Mutating a nanobody against a GRAM domain-containing protein

The target was a GRAM domain-containing protein from the Bacteroidota/Chlorobiota group.

Target sequence, possibly one domain of the protein: MSSVPFDLPDINGGLTEIKGLIFLDDEFLVIEFETAFLGEFGKEQKTVKIEPAAISQIHLDQGFIRDIISIRPKKTDLLDAIPGSHLGELRLKVWRNRRPLAARLVRDVQATMNRA

Starting nanobody, numbered sequentially along the chain: EVQLQASGGGLVQAGGSLRLSCAASGRTLSDLTTAWFRQAPGKEREFVTAIRGRSGNTSYTDSVKGRFTISRDNAKNTVYLEMNSLKPEDTAVYYCATSEDEDPYDASKWFAYDYWGQGTQVTVSS

Modelled complex:
């Protein structure tokens, strides 16, 4: 199974880093991440599962240094458990060496979203 | 594109031994960092051990040092976890994983790994 490592955008002015993996299994777009305060205190792993049919838009924004996987769910409360979402959009930063994996993930989710 | 197959789990009495295997296809493991993670019921995924790319350097979580040994057979493109002196607290699903980075900065972090095998259950009875 392939997964794409990501960081969330800067939170609390960069004092908080949240890192995780995103992947598509047979039923869900799965987002696993670790929350931590001041680096190593209070570490907690969380999992959010989103049905592809509940996604209105997903795409890969290629950048110069980092790429962004952008996800808009049809219901914005699906993002409530994930810190750093803004205006109904979740933006996951990925390193450019993962661009092929990120692009493949986005295409696979898009194909699954469109099954009717 | 790396496909990983973890195997070798089972039921064993405390004090017993098992050897887990992680066979790879798609890329050779000899240059990649490979790790074992485990997840017990109701607990979070935890780092067990890793073997780094070309250096072959190994690291272990404290609770398994002296009991577990990670090794790599390049001819079979397979990483092994030899587990000795097993305890009931070692009961978990064990996962092997490799990273797209050949030498990740912190090999103990589960979110450093791109490719994951299916888990294999290890159950240690008292």
């Amino acid at each position: 199974m392939s997964s794409v490592p990501f960081d969330l955008p800067d939170i609390n002015g960069g004092l908080t880093e949240i890192k995780g993996l995103i992947f598509l299994d047979d039923e869900f777009l799965v987002i696993e991440f670790e929350t931590a305060f001041l680096g190593e205190f209070g570490k907690e792993q969380k999992t959010v599962k989103i049905e592809p049919a509940a996604i209105s838009q997903i795409h890969l924004d290629q950048g110069f240094i980092r790429d962004i996987i952008s996800i808009r769910p049809k219901k914005t409360d699906l993002l409530d458990a994930i810190p750093g979402s803004h205006l109904g959009e979740l933006r996951l930063k990925v390193w450019r060496n993962r661009r092929p994996l990120a692009a493949r993930l986005v295409r696979d989710v898009q194909a699954t979203m469109n099954r009717a | 594109e790396v496909q990983l197959q973890a195997s070798g789990g089972g039921l064993v009495q405390a004090g017993g031994s098992l050897r887990l295997s992680c066979a790879a296809s798609g890329r050779t493991l000899s240059d990649l960092t490979t790790a074992w993670f485990r997840q017990a019921p109701g607990k979070e995924r935890e780092f067990v051990t890793a073997i780094r790319g070309r250096s072959g350097n190994t690291s272990y979580t404290d609770s398994v040092k002296g009991r577990f040994t990670i090794s790599r057979d390049n001819a079979k493109n397979t990483v092994y976890l030899e587990m000795n002196s097993l305890k009931p607290e070692d009961t978990a699903v064990y996962y092997c994983a490799t990273s797209e980075d050949e030498d990740p900065y912190d090999a103990s972090k589960w979110f450093a790994y791109d490719y994951w095998g299916q888990g294999t259950q290890v159950t240690v009875s008292s």

All structures and changes in binding described here were predicted by computation, and none was measured.

The first mutant, F111->L/Y113->I, was predicted to impair binding severely relative to the starting design, which served as the baseline. Both positions lie in the nanobody's CDR3 loop. F111 had rested against target K19, G20, L21 and E34, while the backbone of Y113 had hydrogen-bonded to target S3. The mutant could not be placed reliably on the target, so its contacts were unknown, and neither mutation was kept.

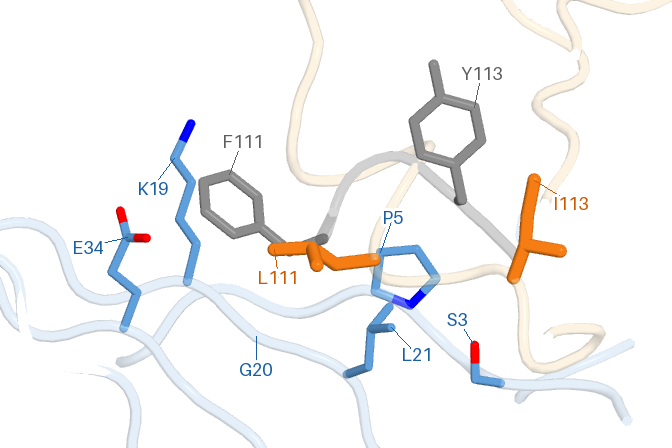
F111->L/Y113->I overlaid on the baseline pose, with old side chains in gray, new ones in orange, and target residues including S3, L21 and E34 in blue. Throughout, dashed lines are the polar contacts of just the one model drawn; the text goes by what most predictions agree on, which may be fewer bonds.

For W110->H/A112->K, also in CDR3, the predicted effect was strongly negative. W110 had covered target G20, L21, E32, F33, E34 and Q45, whereas A112 had only grazed target R98. No dependable binding geometry emerged. Histidine may have been too small to cover that strand surface, or lysine may have been repelled by the arginine. The baseline stayed as it was.

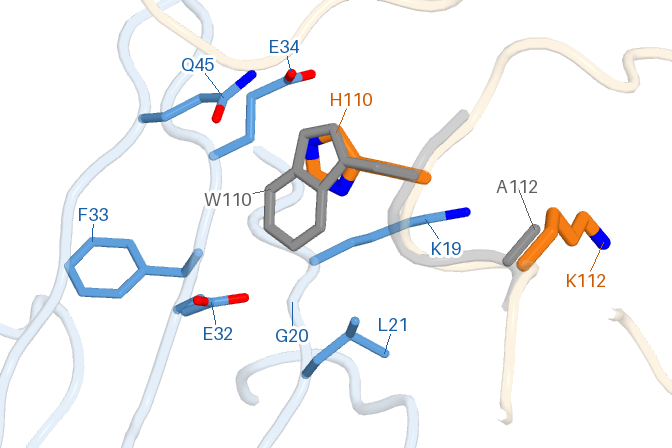
W110->H/A112->K overlaid on the baseline pose, beside target G20, L21, E32, F33, E34 and Q45.

F111->Y/Y115->V was computed to be unfavorable. It added a hydroxyl to the ring lying on target K19, G20, L21 and E34, and removed the CDR3 tyrosine that had touched target S2 and L101. Burying a polar group and shrinking a packing side chain can both be costly, but the mutant's placement was too uncertain to tell which mattered. It was set aside.

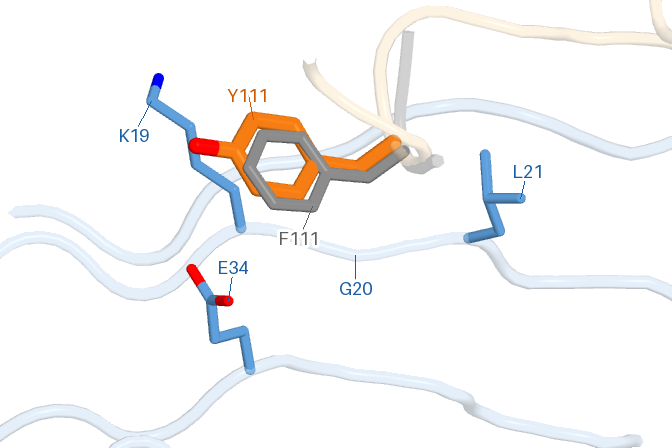
The F111->Y mutation with target K19, G20, L21 and E34.

With K109->N/F111->L, the modelled interaction became much weaker. In the baseline, CDR3 residue K109 formed a salt bridge with target E40 but also sat near the like charge of target K43. Neutral asparagine would remove both attraction and repulsion, while leucine would give up the flat ring at 111. This mutant had no trustworthy pose and was dropped.

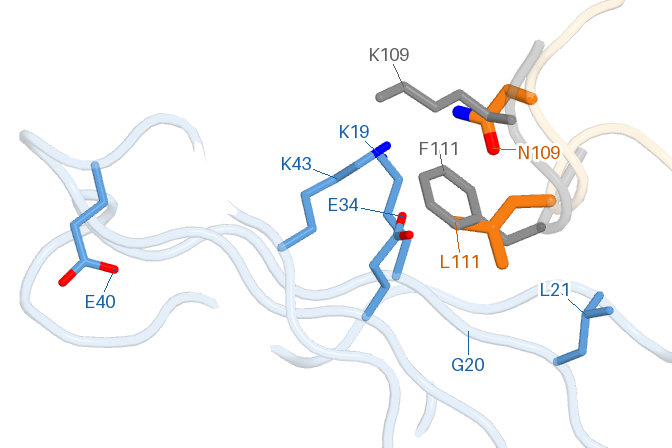
K109->N/F111->L with target K19, G20, L21, E34, E40 and K43.

The single CDR3 mutation D101->H was predicted to impair binding greatly. The aspartate had made a hydrogen bond to target N97 and a salt bridge with target R98. Histidine is bulkier and mostly uncharged, so loss of that pairing was a plausible cause, although the new contacts could not be established. The nanobody kept D101.

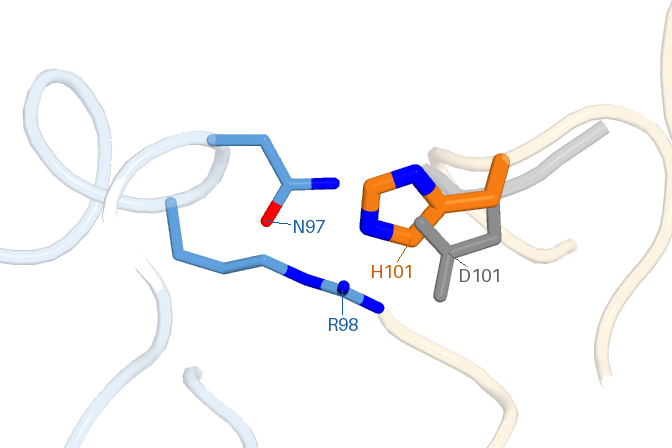
D101->H overlaid on the baseline pose, next to target N97 and R98.

D101->L/F111->I was computed to be highly unfavorable and was discarded. Leucine could not reproduce the aspartate's polar bonds to target N97 and R98, and branched isoleucine offered a different shape from the ring that had lain over target G20 and L21. Either loss could have contributed, and no reliable complex was available to inspect.

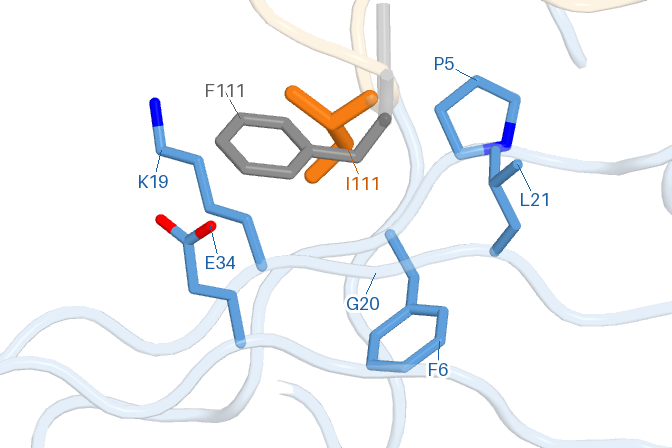
F111->I overlaid on the baseline pose, among target P5, F6, K19, G20, L21 and E34.

The predicted effect of F111->E/D114->S was strongly negative. CDR3 residue D114 had been bound through its backbone to target S3, packed against target P5 and L101, and salt-bridged to target R98. Serine lacked the charge for that bridge, and glutamate at 111 would bring an acid close to target E34. Both explanations remained inferences because the pose was uncertain, and the baseline held.

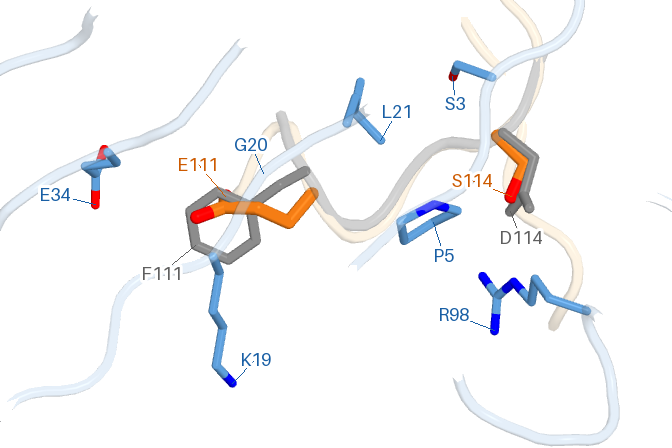
F111->E/D114->S overlaid on the baseline pose, with target residues including S3, P5, L21, E34 and R98.

D101->N/Y113->D made the modelled interaction far weaker and was not retained. Asparagine preserved the aspartate's size but not the charge that had paired with target R98. Y113 had bonded to target S3 through its backbone, which aspartate could do in principle, though the ring may have helped shape the loop. Without a credible pose, neither idea could be checked.

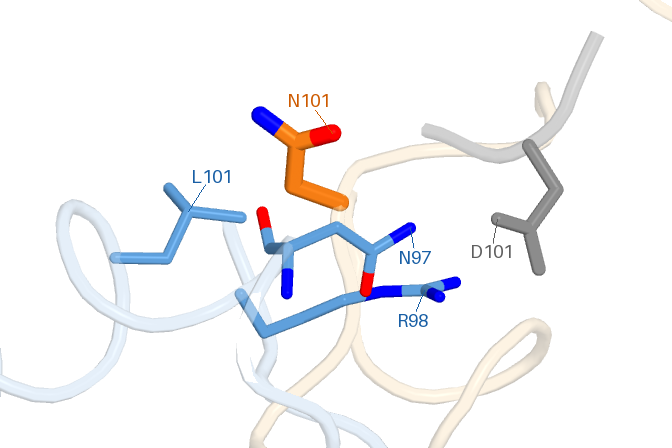
D101->N overlaid on the baseline pose, near target N97, R98 and L101.

On its own, F111->L was predicted to impair binding severely. The packing against target K19, G20, L21 and E34 gave way to an unresolved arrangement. Leucine alone could therefore have accounted for the earlier losses in mutants containing it, although their other mutations were not thereby cleared. Hydrophobicity was apparently not enough at this position, and the starting design remained the baseline.

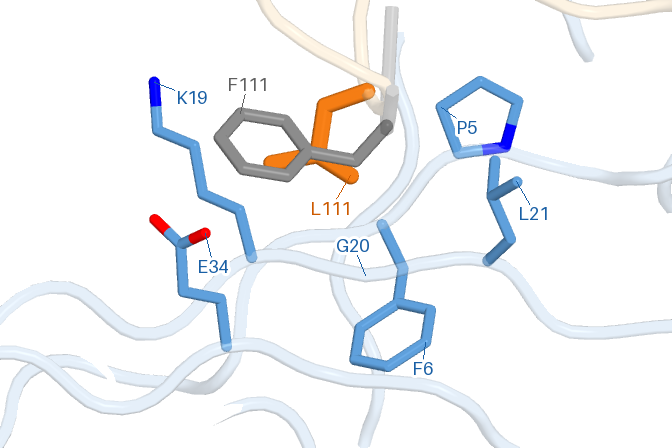
F111->L overlaid on the baseline pose, among target P5, F6, K19, G20, L21 and E34.

The CDR3 pair E100->L/D114->E was predicted to improve binding and became the new baseline. L100 lay against target R98, as the glutamate had. E114 preserved the backbone bonds to target S3, the packing on target P5 and L101 and the salt bridge with R98, and now packed against that arginine too. Elsewhere, nanobody D101 lost its hydrogen bond to target N97, and Y115 lost touch with target L101. Arginine has a hydrocarbon stem beneath its charged tip, so a leucine and a longer acid may have complemented it better, but neither mutation could be credited separately.

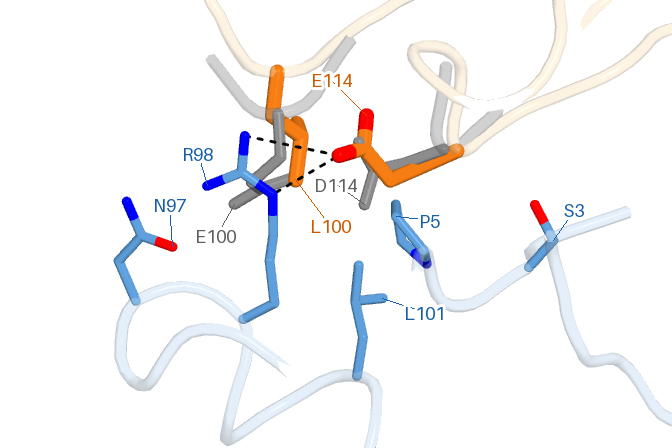
E100->L/D114->E with target S3, P5, N97, R98 and L101.

Against this baseline, F111->T was computed to be unfavorable. Threonine still touched target K19 and G20 but no longer reached L21 or E34, suggesting that it left too much of the patch uncovered. Framework residue R45 of the nanobody gained a backbone hydrogen bond to target Q45, which evidently did not compensate. The mutation was not kept.

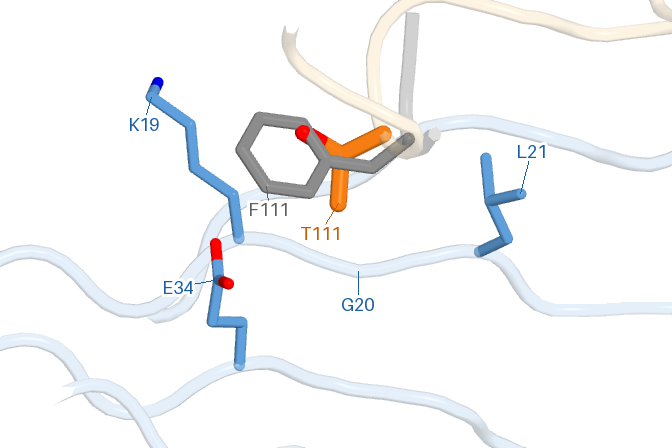
F111->T with target K19, G20, L21 and E34.

The modelled interaction got much weaker with E114->W. The glutamate had fitted among target S3, P5, R98 and L101, pairing its charge with the arginine. Tryptophan removed that charge and may have been too bulky to let the backbone approach S3. Its contacts could not be determined with confidence, and E114 stayed.

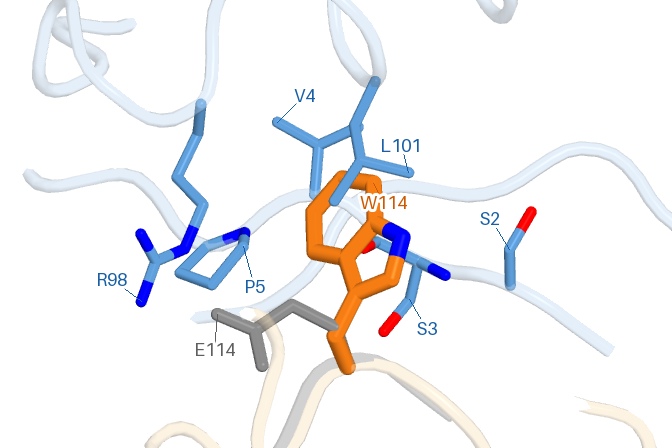
E114->W overlaid on the baseline pose, beside target S2, S3, V4, P5, R98 and L101.

For F111->W, the predicted effect was positive, and the mutation entered the baseline. Tryptophan retained the packing on target K19 and G20, and exchanged the packing on L21 and E34 for a hydrogen bond to E34. An indole combines a broad aromatic face with an NH donor, which may have suited a patch with exposed glycine backbone and an acid at its edge.

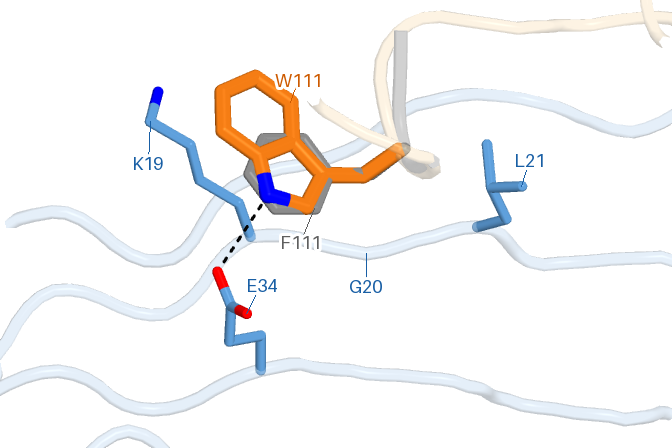
F111->W with target K19, G20, L21 and E34.

Y105->S/W111->F was computed to be favorable and was carried forward. The restored phenylalanine again lay against target K19, G20, L21 and E34, giving up the hydrogen bond. Neither tyrosine nor serine at CDR3 position 105 made a lasting contact with the target. Yet this mutant differed from the earlier E100->L/D114->E baseline only by Y105->S, which pointed to serine as helpful. The contacts did not explain why, though an effect on loop shape was possible.

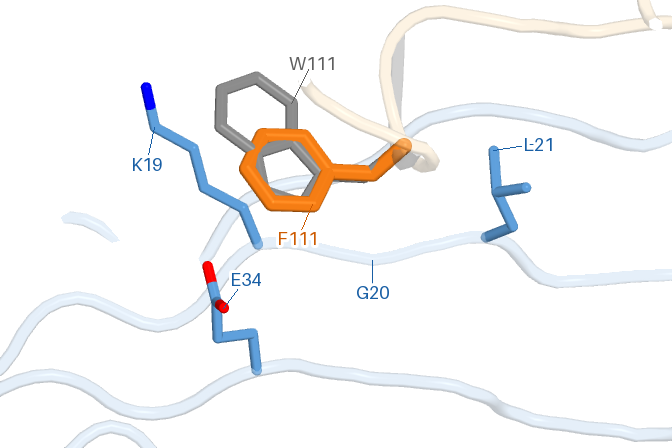
The W111->F mutation with target K19, G20, L21 and E34.

Y113->F/E114->D was predicted to impair binding greatly, leaving the baseline unchanged. It removed the hydroxyl from a residue whose backbone bonded to target S3, and shortened the acid that both packed and paired with target R98. No convincing pose was found. The result was consistent with a preference for glutamate's reach, but aspartate had formed the salt bridge in the starting design, and the missing hydroxyl could also have mattered.

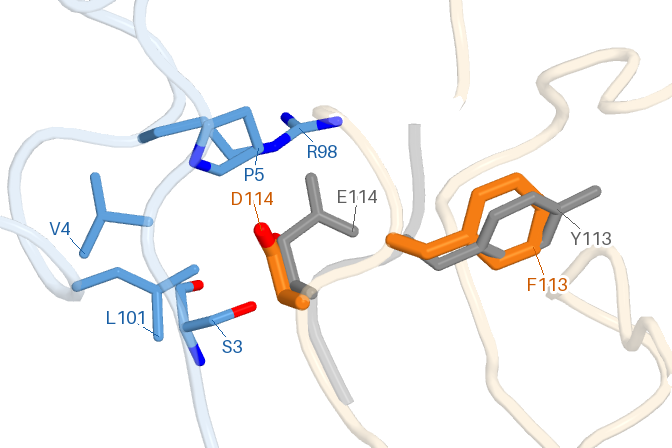
Y113->F/E114->D overlaid on the baseline pose, near target S3, V4, P5, R98 and L101.

With L100->Y/F111->Y, the modelled interaction became weaker, and neither mutation was adopted. Y100 kept the contact with target R98 and also reached target L101. Y111 preserved the phenylalanine's packing and added a hydrogen bond to target E34. However, nanobody Y113 lost its backbone bond to target S3. The larger side chains may have shifted the loop, so that local gains came at a greater cost elsewhere.

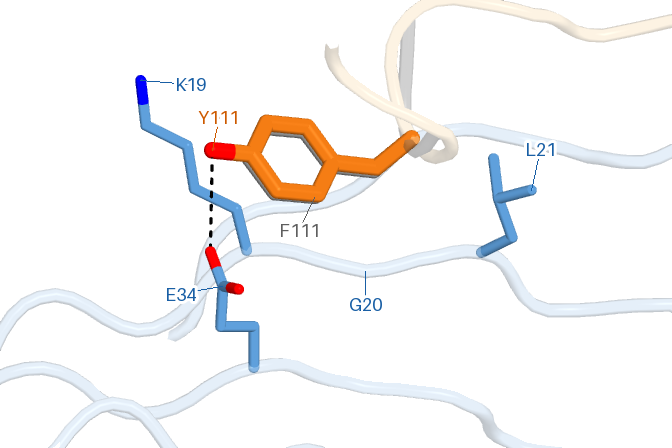
The F111->Y mutation beside target K19, G20, L21 and E34.

The best design overall carried E100->L/Y105->S/D114->E. It was predicted to bind far better than the starting nanobody, with moderate confidence in the modelled interface.

Final sequence: EVQLQASGGGLVQAGGSLRLSCAASGRTLSDLTTAWFRQAPGKEREFVTAIRGRSGNTSYTDSVKGRFTISRDNAKNTVYLEMNSLKPEDTAVYYCATSLDEDPSDASKWFAYEYWGQGTQVTVSS

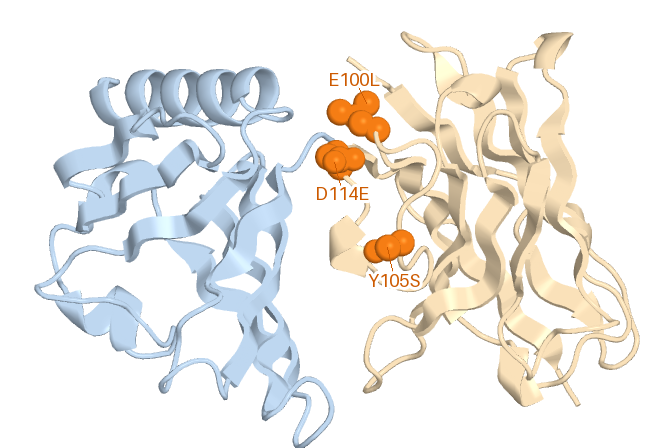
The whole final complex, with the target in pale blue, the nanobody in pale orange, and the mutated side chains L100, S105 and E114 as orange spheres.

The predictions favored a binder that laid aromatic CDR3 side chains across the target's strands. W110 covered target G20, L21, E32, F33 and Q45, and F111 covered target K19, G20, L21 and E34. Phenylalanine or tryptophan suited position 111, whereas leucine and threonine were each unfavorable alone. Tyrosine, isoleucine and glutamate appeared there only in unfavorable double mutants, as did histidine at 110, so the evidence against them was less direct.

Around target R98, the predictions favored acids at nanobody positions 101 and 114, with leucine at 100 and glutamate at 114 as the preferred pair. The target's N-terminus was held by backbone hydrogen bonds, from nanobody Y113 and E114 to S3 and from framework W116 to M1. Framework E1 and R45 added salt bridges to target R104 and E32, and serine was preferred to tyrosine at nanobody position 105 despite having no steady contact. The changes to avoid, by these predictions, were shrinking the aromatic side chains, replacing the acids near target R98 with bulky neutral residues, and gaining side-chain contacts at the expense of the backbone bonds to target S3.